Target, large ribosomal subunit protein uL6 from the Patescibacteria group: MARMGKQPVLLPEGVTAEVSAGAIGISGPKGTLQRKLPRGLAVTTVADSLVVEKKKNTKDADALQGTIRAHILNMVSGVTQGWEKKLEIVGAGYRAEMKDGKLVLAIGYSHPVIFDAPEGISFAVEKLDITVAGADREVVGQTAARIRAARPPDVYKGKGIRYKGEVVRKKPGKQAAKVGE

Starting design, a 66-residue minibinder: DDEAKMKAAMEEIIKEAEKELKELEKKGGGSNREFIEANLKRLKKMKNPEEARLFIENIIEILEQQ

This is the structural model for those sequences.
């Protein structure tokens, strides 16, 4: 096996790459992504794969080689599989809907909270479940984090927006705290 | 002979790949079905077992990024 950073990244069926002096583009069924390459690295196409090569043999270049390979792999996965984050709303009277292409949340404020999908991102709402999807892993994660941050789960009843499967620790309620004193 | 051994090895690789990729398809909720089907088709056309093993390892690596 080659060293981790030198291991090629496969371009599977349906994926093409455009390699230039300072950037790499990856295209697939779910979109196209581009990434700038740091100085000291080059990407070359070998058969059906991409290879990240160091221009200089330094410790910094070794670390960057592995990081850039991982990013390219994430890009390939994104344009083929897509990335998604699932959120859920917990709380009586809270709701979510898609209206005029925007995510509209009723989460306990005096006015609705509205999110526009960034370029390349889509929202899907089913009852109290929100799915954020797209080809760019970073933008999907950032967008999901912004939505959760609008109303994070509270410490008493866990009301708010959480990641699906997120463990939310709760404090005892006021009646329980009153008795336990 | 060597040709028969290579064909037997390829059949085993394809069987294991179908099983493993089917489990990954279930984990992904079916959204990667077309990707898996396209790359299984490509695998079934391969003749060299060493090449096929590397190909499948790489496909699995892509799927496990999720």
């Amino acid at each position: 096996m080659a060293r981790m950073g030198k291991q090629p990244v496969l371009l599977p069926e349906g994926v093409t790459a455009e390699v230039s002096a300072g950037a790499i583009g990856i295209s697939g069924p779910k979109g196209t992504l581009q990434r700038k390459l740091p100085r000291g690295l080059a990407v070359t196409t070998v058969a059906d794969s991409l290879v990240v090569e160091k221009k200089k043999n330094t410790k910094d270049a070794d670390a960057l080689q592995g990081t850039i390979r991982a990013h390219i792999l994430n890009m390939v996965s994104g344009v083929t599989q897509g990335w998604e984050k699932k959120l859920e709303i917990v709380g009586a009277g809270y709701r979510a809907e898609m209206k005029d292409g925007k995510l509209v949340l009723a989460i306990g404020y005096s006015h609705p909270v509205i999110f526009d999908a960034p370029e390349g991102i889509s929202f899907a709402v089913e009852k109290l479940d929100i799915t954020v999807a797209g080809a760019d892993r970073e933008v999907v994660g950032q967008t999901a984090a912004r939505i959760r941050a609008a109303r994070p789960p509270d410490v008493y009843k866990g009301k708010g927006i959480r990641y699906k499967g997120e463990v939310v620790r709760k404090k005892p309620g006021k009646q329980a705290a009153k008795v336990g004193e | 002979d060597d040709e028969a051994k290579m064909k037997a090895a390829m059949e085993e690789i394809i069987k294991e790949a179908e099983k493993e990729l089917k489990e990954l398809e279930k984990k992904g909720g079916g959204s990667n079905r077309e990707f898996i089907e396209a790359n299984l088709k490509r695998l079934k056309k391969m003749k060299n077992p060493e090449e096929a093993r590397l190909f499948i390892e790489n496909i699995i690596e892509i799927l496990e990024q999720q």

The site on the target combines a loop carrying Leu10, Pro12 and Glu13 with a helix carrying Arg69, Leu73, Val76, Ser77, Thr80 and Gln81, flanked by Asp48 and Trp83. All structures and outcomes described here are computed, and none comes from an experiment.

The starting binder meets this surface with its second and third helices. From helix 2, Phe35 lies against target Pro12, Thr80 and Gln81, Asn39 hydrogen-bonds to the backbone of target Glu13, and Arg42 forms salt bridges with target Glu13 and Asp48. From helix 3, Phe55, Asn58 and Ile59 gather around target Leu10, Glu61 pairs with target Arg69, and Ile62 sits among target Pro12, Val76 and Ser77. At the binder's C-terminus, Gln65 and Gln66 reach target Trp83.

## Mutant 1: positions 61 and 65

With binder Glu61 changed to Ile and Gln65 to Asn, the mutant is predicted to bind about as well as its parent, the starting design. Ile61 cannot form the salt bridge to target Arg69 and only grazes target Leu73. The shorter Asn65 still meets target Trp83 but no longer reaches Leu73 or Ser77, and binder Gln66 loses its hold on target Ser77 and Trp83. These losses do not explain the level outcome. Neither change is kept.

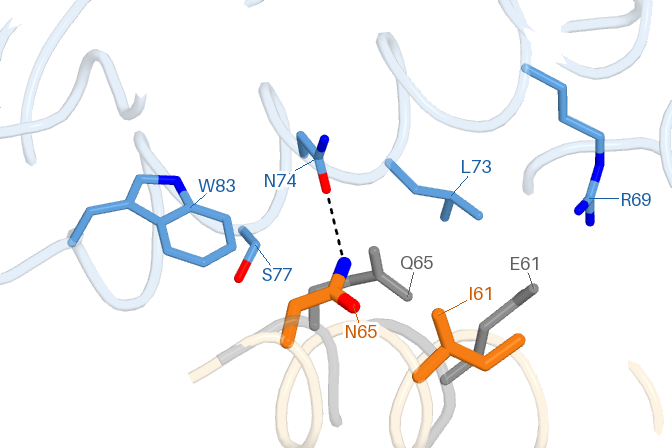
Binder Gln65 to Asn and Glu61 to Ile near target Arg69, Leu73, Ser77 and Trp83, with old side chains in gray, new ones in orange and target residues in blue. These views use one predicted model apiece and draw its polar contacts as dashes; only those that persist from model to model count as bonds in the text.

## Mutant 2: positions 39 and 65

Changing binder Asn39 to Phe and Gln65 to Trp is expected to reduce affinity. The mutant cannot be placed reliably on the target, so its contacts are unknown. Phe lacks the amide with which Asn can hydrogen-bond to the backbone of target Glu13, and Trp may be too bulky for the space beside target Leu73, Ser77 and Trp83. Either change could be responsible, and both are dropped.

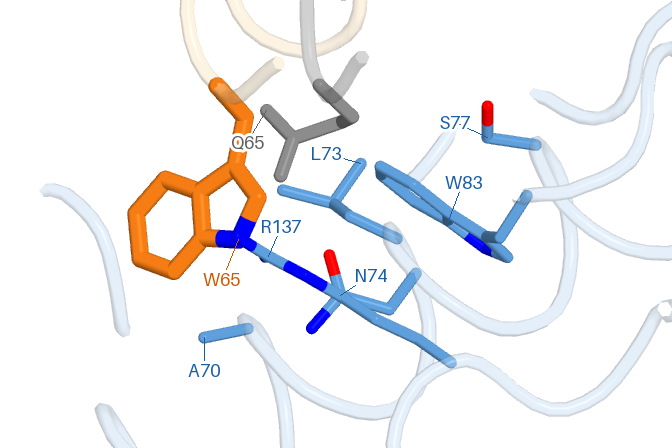
Binder Gln65 to Trp, shown with target Leu73, Asn74, Ser77 and Trp83.

## Mutant 3: positions 35 and 63

Binder Phe35 to Tyr, together with Leu63 to Tyr, gives a poorer predicted binder, again without a dependable model of the complex. In the parent, both residues touch target Gln81, and Phe35 also covers target Pro12 and Thr80. An added hydroxyl at one position and a larger ring at the other may crowd this end of the target helix, although their effects cannot be separated. The parent is retained.

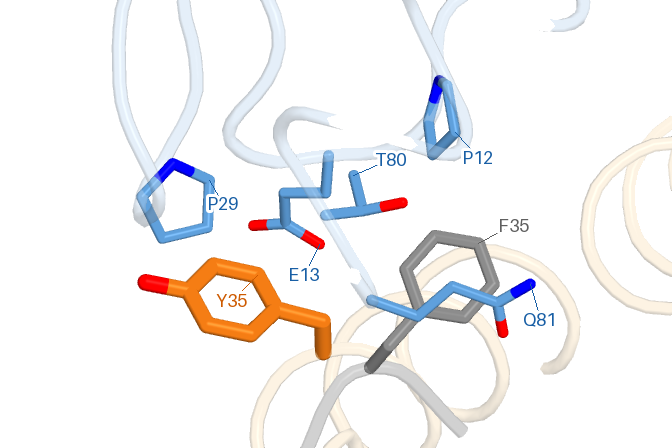
Binder Phe35 to Tyr beside target Pro12, Glu13, Thr80 and Gln81.

## Mutant 4: positions 39 and 66

The mutant carrying binder Asn39 to Glu and Gln66 to Lys is predicted to bind worse, and its position on the target is uncertain. Both changes replace a neutral, hydrogen-bonding amide with a charged group. Glu39 could be repelled by target Glu13, while Lys66 may not reproduce the bonds that Gln makes to target Ser77 and the backbone of Gly82. Neither change is carried forward.

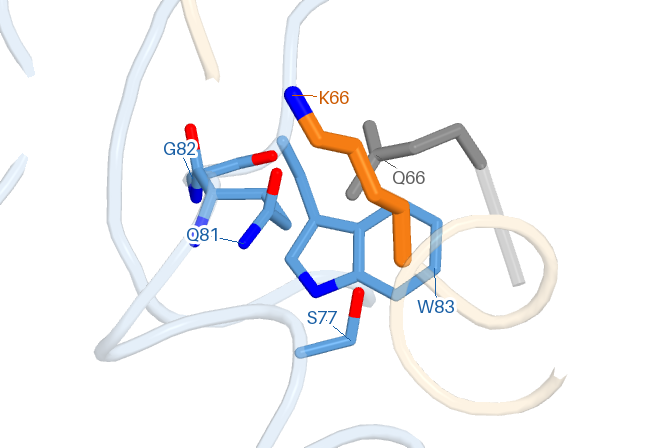
Binder Gln66 to Lys, with the mutant superimposed on the parent's pose, near target Ser77, Gln81, Gly82 and Trp83.

## Mutant 5: position 56

Binder Ile56 to Leu is expected to leave affinity essentially unchanged. This helix 3 position makes no persistent contact with the target as either residue, and the exchange preserves size and hydrophobicity. Binder Gln65 slips away from target Ser77 at no evident cost. The starting design remains the parent.

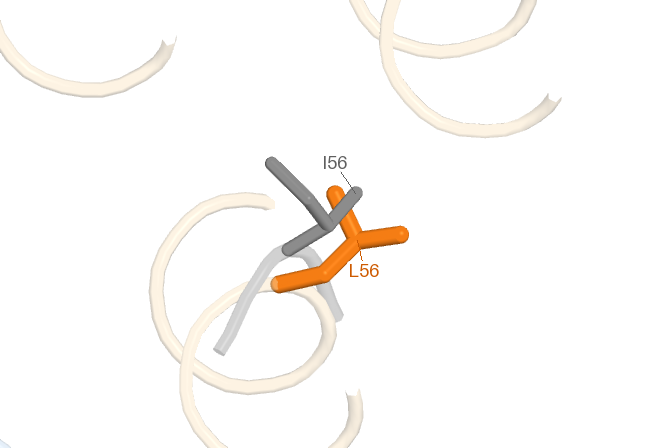
Binder Ile56 to Leu, with no target residue near enough to be shown.

## Mutant 6: position 51

With binder Glu51 changed to Arg, the mutant is predicted to bind better. Glu51, in helix 3, has no stable partner on the target, whereas Arg51 forms a salt bridge with target Asp48. The charge reversal plausibly suits this acidic edge of the site, replacing possible repulsion with attraction. Farther along the helix, binder Gln65 trades contact with target Ser77 for Asn74. This mutant becomes the parent.

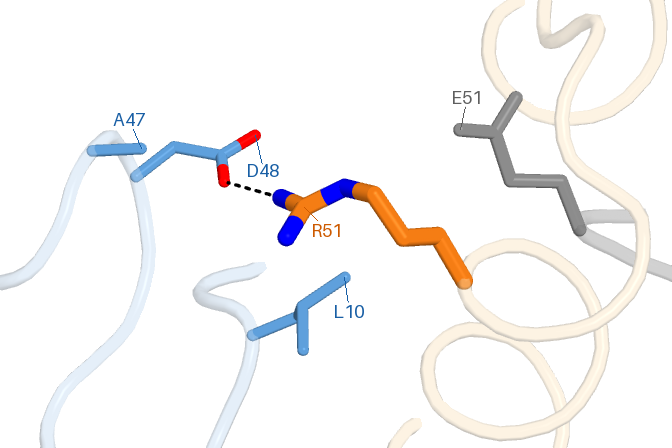
Binder Glu51 to Arg, shown with target Leu10, Ala47 and Asp48.

## Mutant 7: position 45

Binder Lys45 to Arg yields a comparable predicted binder. Lys45, in helix 2, does not engage the target consistently, while Arg45 forms a salt bridge with target Glu13. The change adds no net charge, and an ion pair at the rim of an interface must compete with water, which may be why the new contact brings no clear benefit. Lys45 stays.

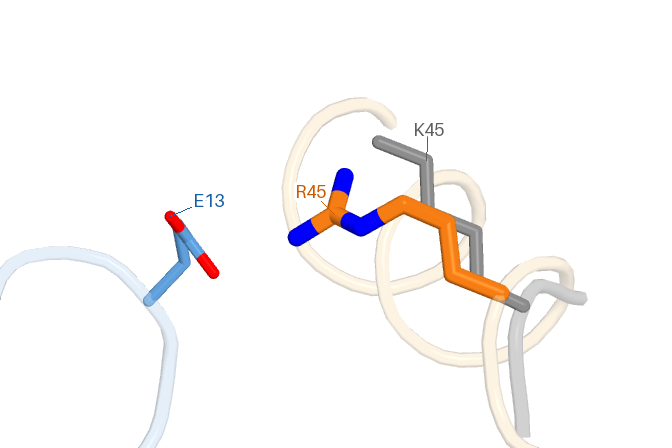
Binder Lys45 to Arg next to target Glu13.

## Mutant 8: position 65

Changing binder Gln65 to Leu is expected to enhance affinity. In the parent, Gln65 rests against target Leu73 and Asn74; Leu65 instead lies against target Leu73 and Trp83. A medium-sized nonpolar side chain probably matches these hydrophobic neighbours better than an amide does. The earlier Asn and Trp at this position each came with a second change, so they cannot be compared directly. Binder Arg42 also gains close contact with target Glu13. Leu65 joins Arg51 in the parent.

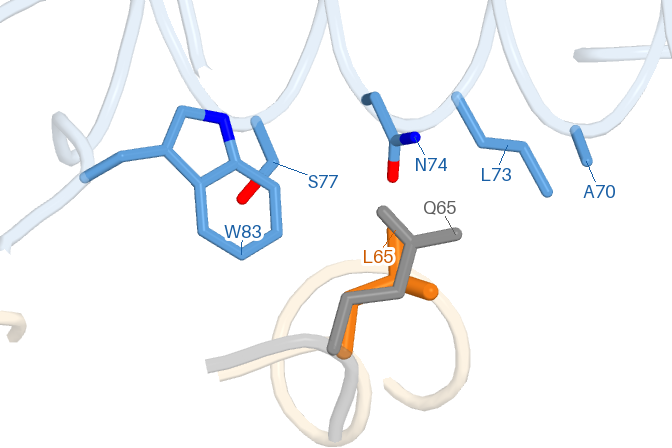
Binder Gln65 to Leu among target Leu73, Asn74, Ser77 and Trp83.

## Mutant 9: positions 31 and 58

Binder Ser31 to Val combined with Asn58 to Thr makes a better predicted binder. Position 31 has no lasting target contact before or after. In the current parent, Asn58 touches target Val9 and Leu10 and hydrogen-bonds to the Leu10 backbone; Thr58 keeps that bond and the Val9 contact but has less contact with Leu10. The contacts alone therefore do not account for the gain. The compact, partly nonpolar Thr may suit the target loop, or Val31 may act within the binder. Both changes are kept.

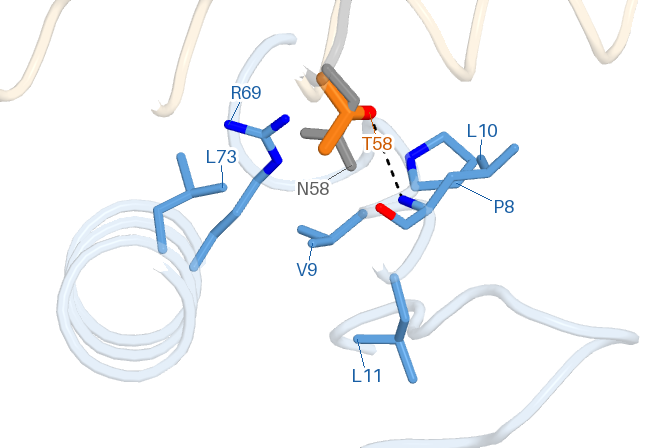
Binder Asn58 to Thr alongside target Pro8, Val9, Leu10 and Leu11.

## Mutant 10: positions 55 and 63

The mutant with binder Phe55 to Met and Leu63 to Met is predicted to bind worse. Met55 still contacts target Leu10, and Met63, like the Leu it replaces, only brushes target Gln81. Binder Ile59, however, loses contact with target Pro12. The flexible methionines may support the hydrophobic face of helix 3 less firmly, though neither can be singled out. The parent keeps Phe55 and Leu63.

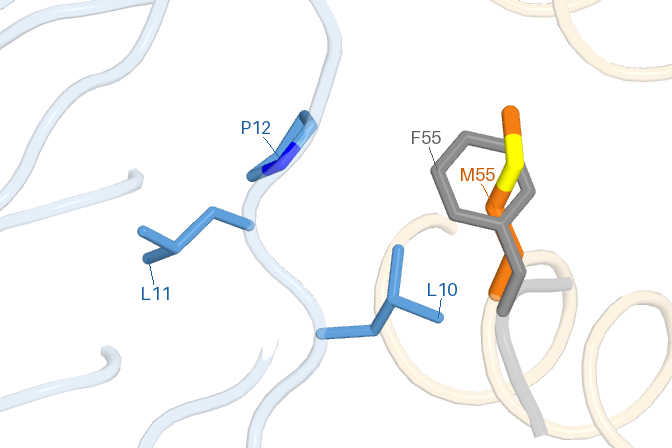
Binder Phe55 to Met near target Leu10, Leu11 and Pro12.

## Mutant 11: positions 17 and 42

Binder Ala17 to Gly and Arg42 to Lys are together expected to enhance affinity. Position 17, in helix 1, has no regular contact with the target in either form. Lys42 does what Arg42 does in the parent: it hydrogen-bonds to the backbone of target Leu11, lies along Glu13 and pairs with Asp48. The visible difference is that binder Arg51 now leans on target Leu10. A subtle adjustment of fit may be involved, but the benefit cannot be assigned to either change. Both pass into the new parent.

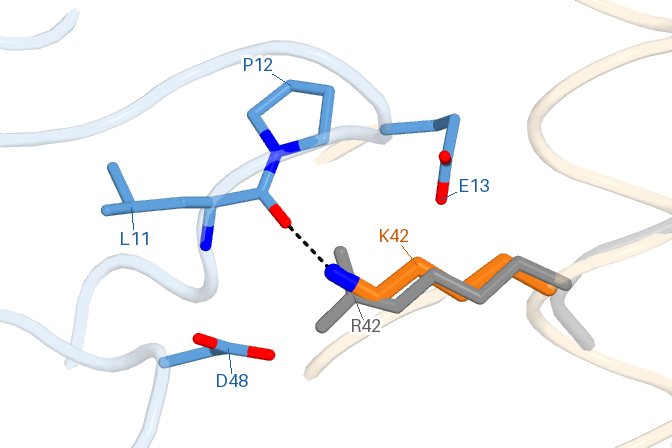
Binder Arg42 to Lys, shown with target Leu11, Pro12, Glu13 and Asp48.

## Mutant 12: positions 19 and 57

Changing binder Lys19 to Ala and Glu57 to Val leaves predicted binding about the same. Position 19 lies outside the interface. Glu57 hydrogen-bonds to target Gln7, which Val57 merely skims. Meanwhile, binder Asn32 gains a hydrogen bond to target Gln81, and binder Arg51 recovers a salt bridge to target Asp48 that is absent from the current parent. Gains and losses may offset each other, and the changes are not adopted.

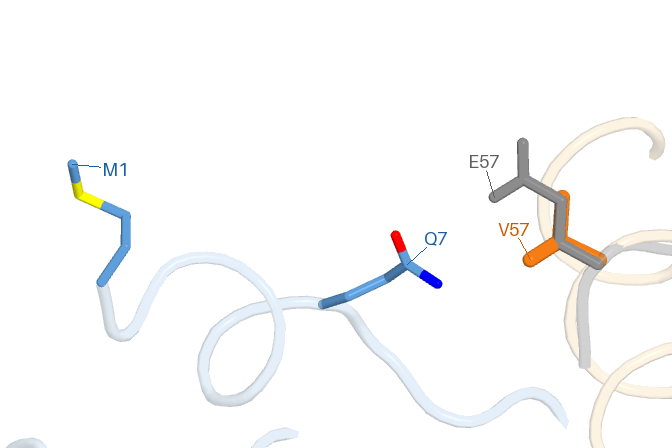
Binder Glu57 to Val beside target Met1 and Gln7.

## Mutant 13: positions 57 and 62

With binder Glu57 to Val and Ile62 to Val, the mutant is predicted to bind much like the parent. The hydrogen bond to target Gln7 again disappears. The smaller Val62 retains contact with target Ser77 but falls short of Pro12 and Val76, and binder Thr58 separates from target Val9. The contacts offer no reason why this thinner interface is tolerated. The parent is unchanged.

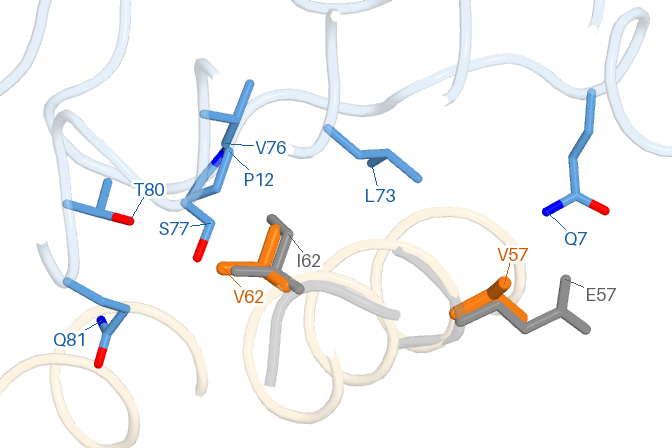
Binder Ile62 to Val and Glu57 to Val, shown with target Gln7, Pro12, Val76 and Ser77.

## Mutant 14: position 57

Binder Glu57 to Val on its own is expected to have little effect on affinity. Val57 gives up the hydrogen bond to target Gln7, and binder Asn32 again gains one to target Gln81. With the change isolated, the bond to Gln7 appears dispensable, or at least readily compensated. Glu57 remains in the parent.

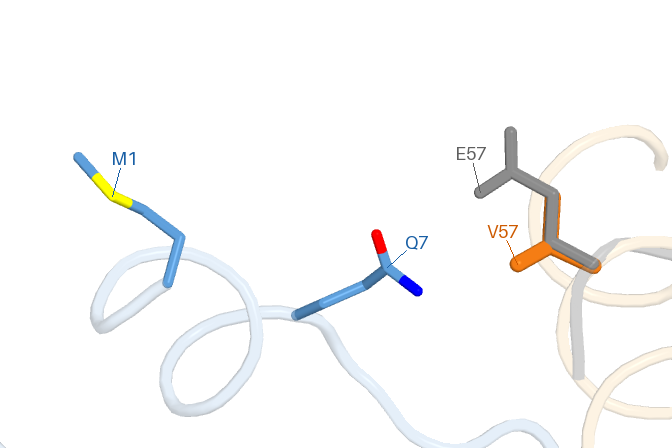
Binder Glu57 to Val as a single change, near target Met1 and Gln7.

## Mutant 15: positions 39 and 61

Binder Asn39 to Asp with Glu61 to Ala gives a far poorer predicted binder. Ala61 loses the salt bridge to target Arg69 and most of the contact with Leu73. Asp39 preserves the contact with target Pro12 and the hydrogen bond to the Glu13 backbone, but it brings a negative charge close to that acidic residue, and binder Lys42 no longer lies against it.

Mutant 1 also lacks the bridge to target Arg69 and shows no penalty, which suggests that repulsion at binder position 39 contributes here, as it may in mutant 4. That comparison involves a different parent and a larger residue at position 61, so the cause remains unresolved. Both changes are discarded.

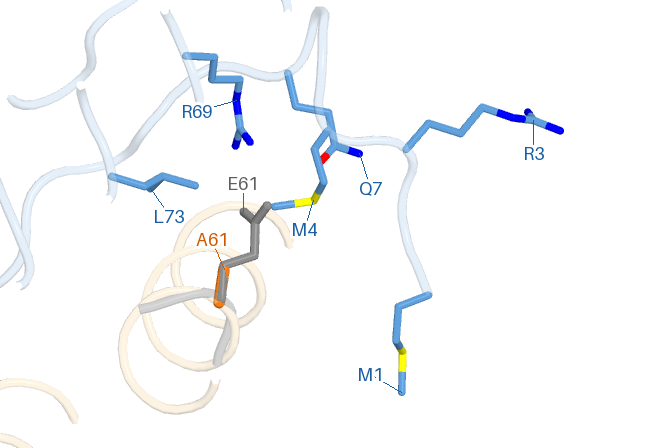
Binder Glu61 to Ala, shown with target Met1, Gln7, Arg69 and Leu73.

## The final design and the target's preferences

The best design overall is mutant 11: DDEAKMKAAMEEIIKEGEKELKELEKKGGGVNREFIEANLKKLKKMKNPERARLFIETIIEILELQ

It carries Ala17 to Gly, Ser31 to Val, Arg42 to Lys, Glu51 to Arg, Asn58 to Thr and Gln65 to Leu. It is predicted to bind far better than the starting design, and its interface is modelled with confidence.

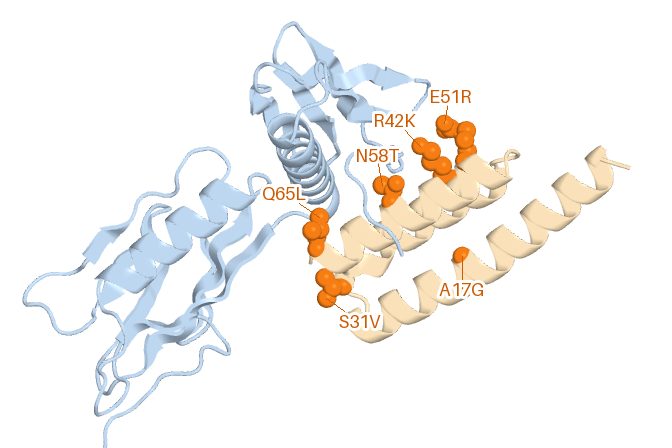
The final complex, with the target in pale blue, the binder in pale orange and side chains that differ from the starting design as orange spheres.

The predictions favor a hydrophobic binder face spanning the target's loop and helix. Binder Leu54 and Phe55 cover target Leu10, while binder Phe35, Ile59 and Ile62 surround target Pro12. At binder position 65, Leu is preferred to Gln against target Leu73 and Trp83.

Around this face, the predictions favor neutral hydrogen-bonding side chains where the target offers its backbone: binder Asn39 at target Glu13, binder Thr58 at target Leu10, and binder Gln66 at target Gly82. Near target Glu13 and Asp48 they favor positive charge, supplied by binder Lys42 and Arg51, although in the final model Arg51 rests on target Leu10 without a salt bridge. Binder Glu57 and Glu61 meet target Gln7 and Arg69, respectively, but each can be replaced in at least one mutant without a predicted loss.

The changes to avoid are less certain, because every unfavorable mutant carries two. The predictions argue against acidic or aromatic residues at binder position 39, and for caution with Tyr at 35 and 63, Met at 55 and 63, Ala at 61, Trp at 65 and Lys at 66. Overall, they favor side chains that match the local charge and hydrophobicity of the target, and an added salt bridge alone is not always enough.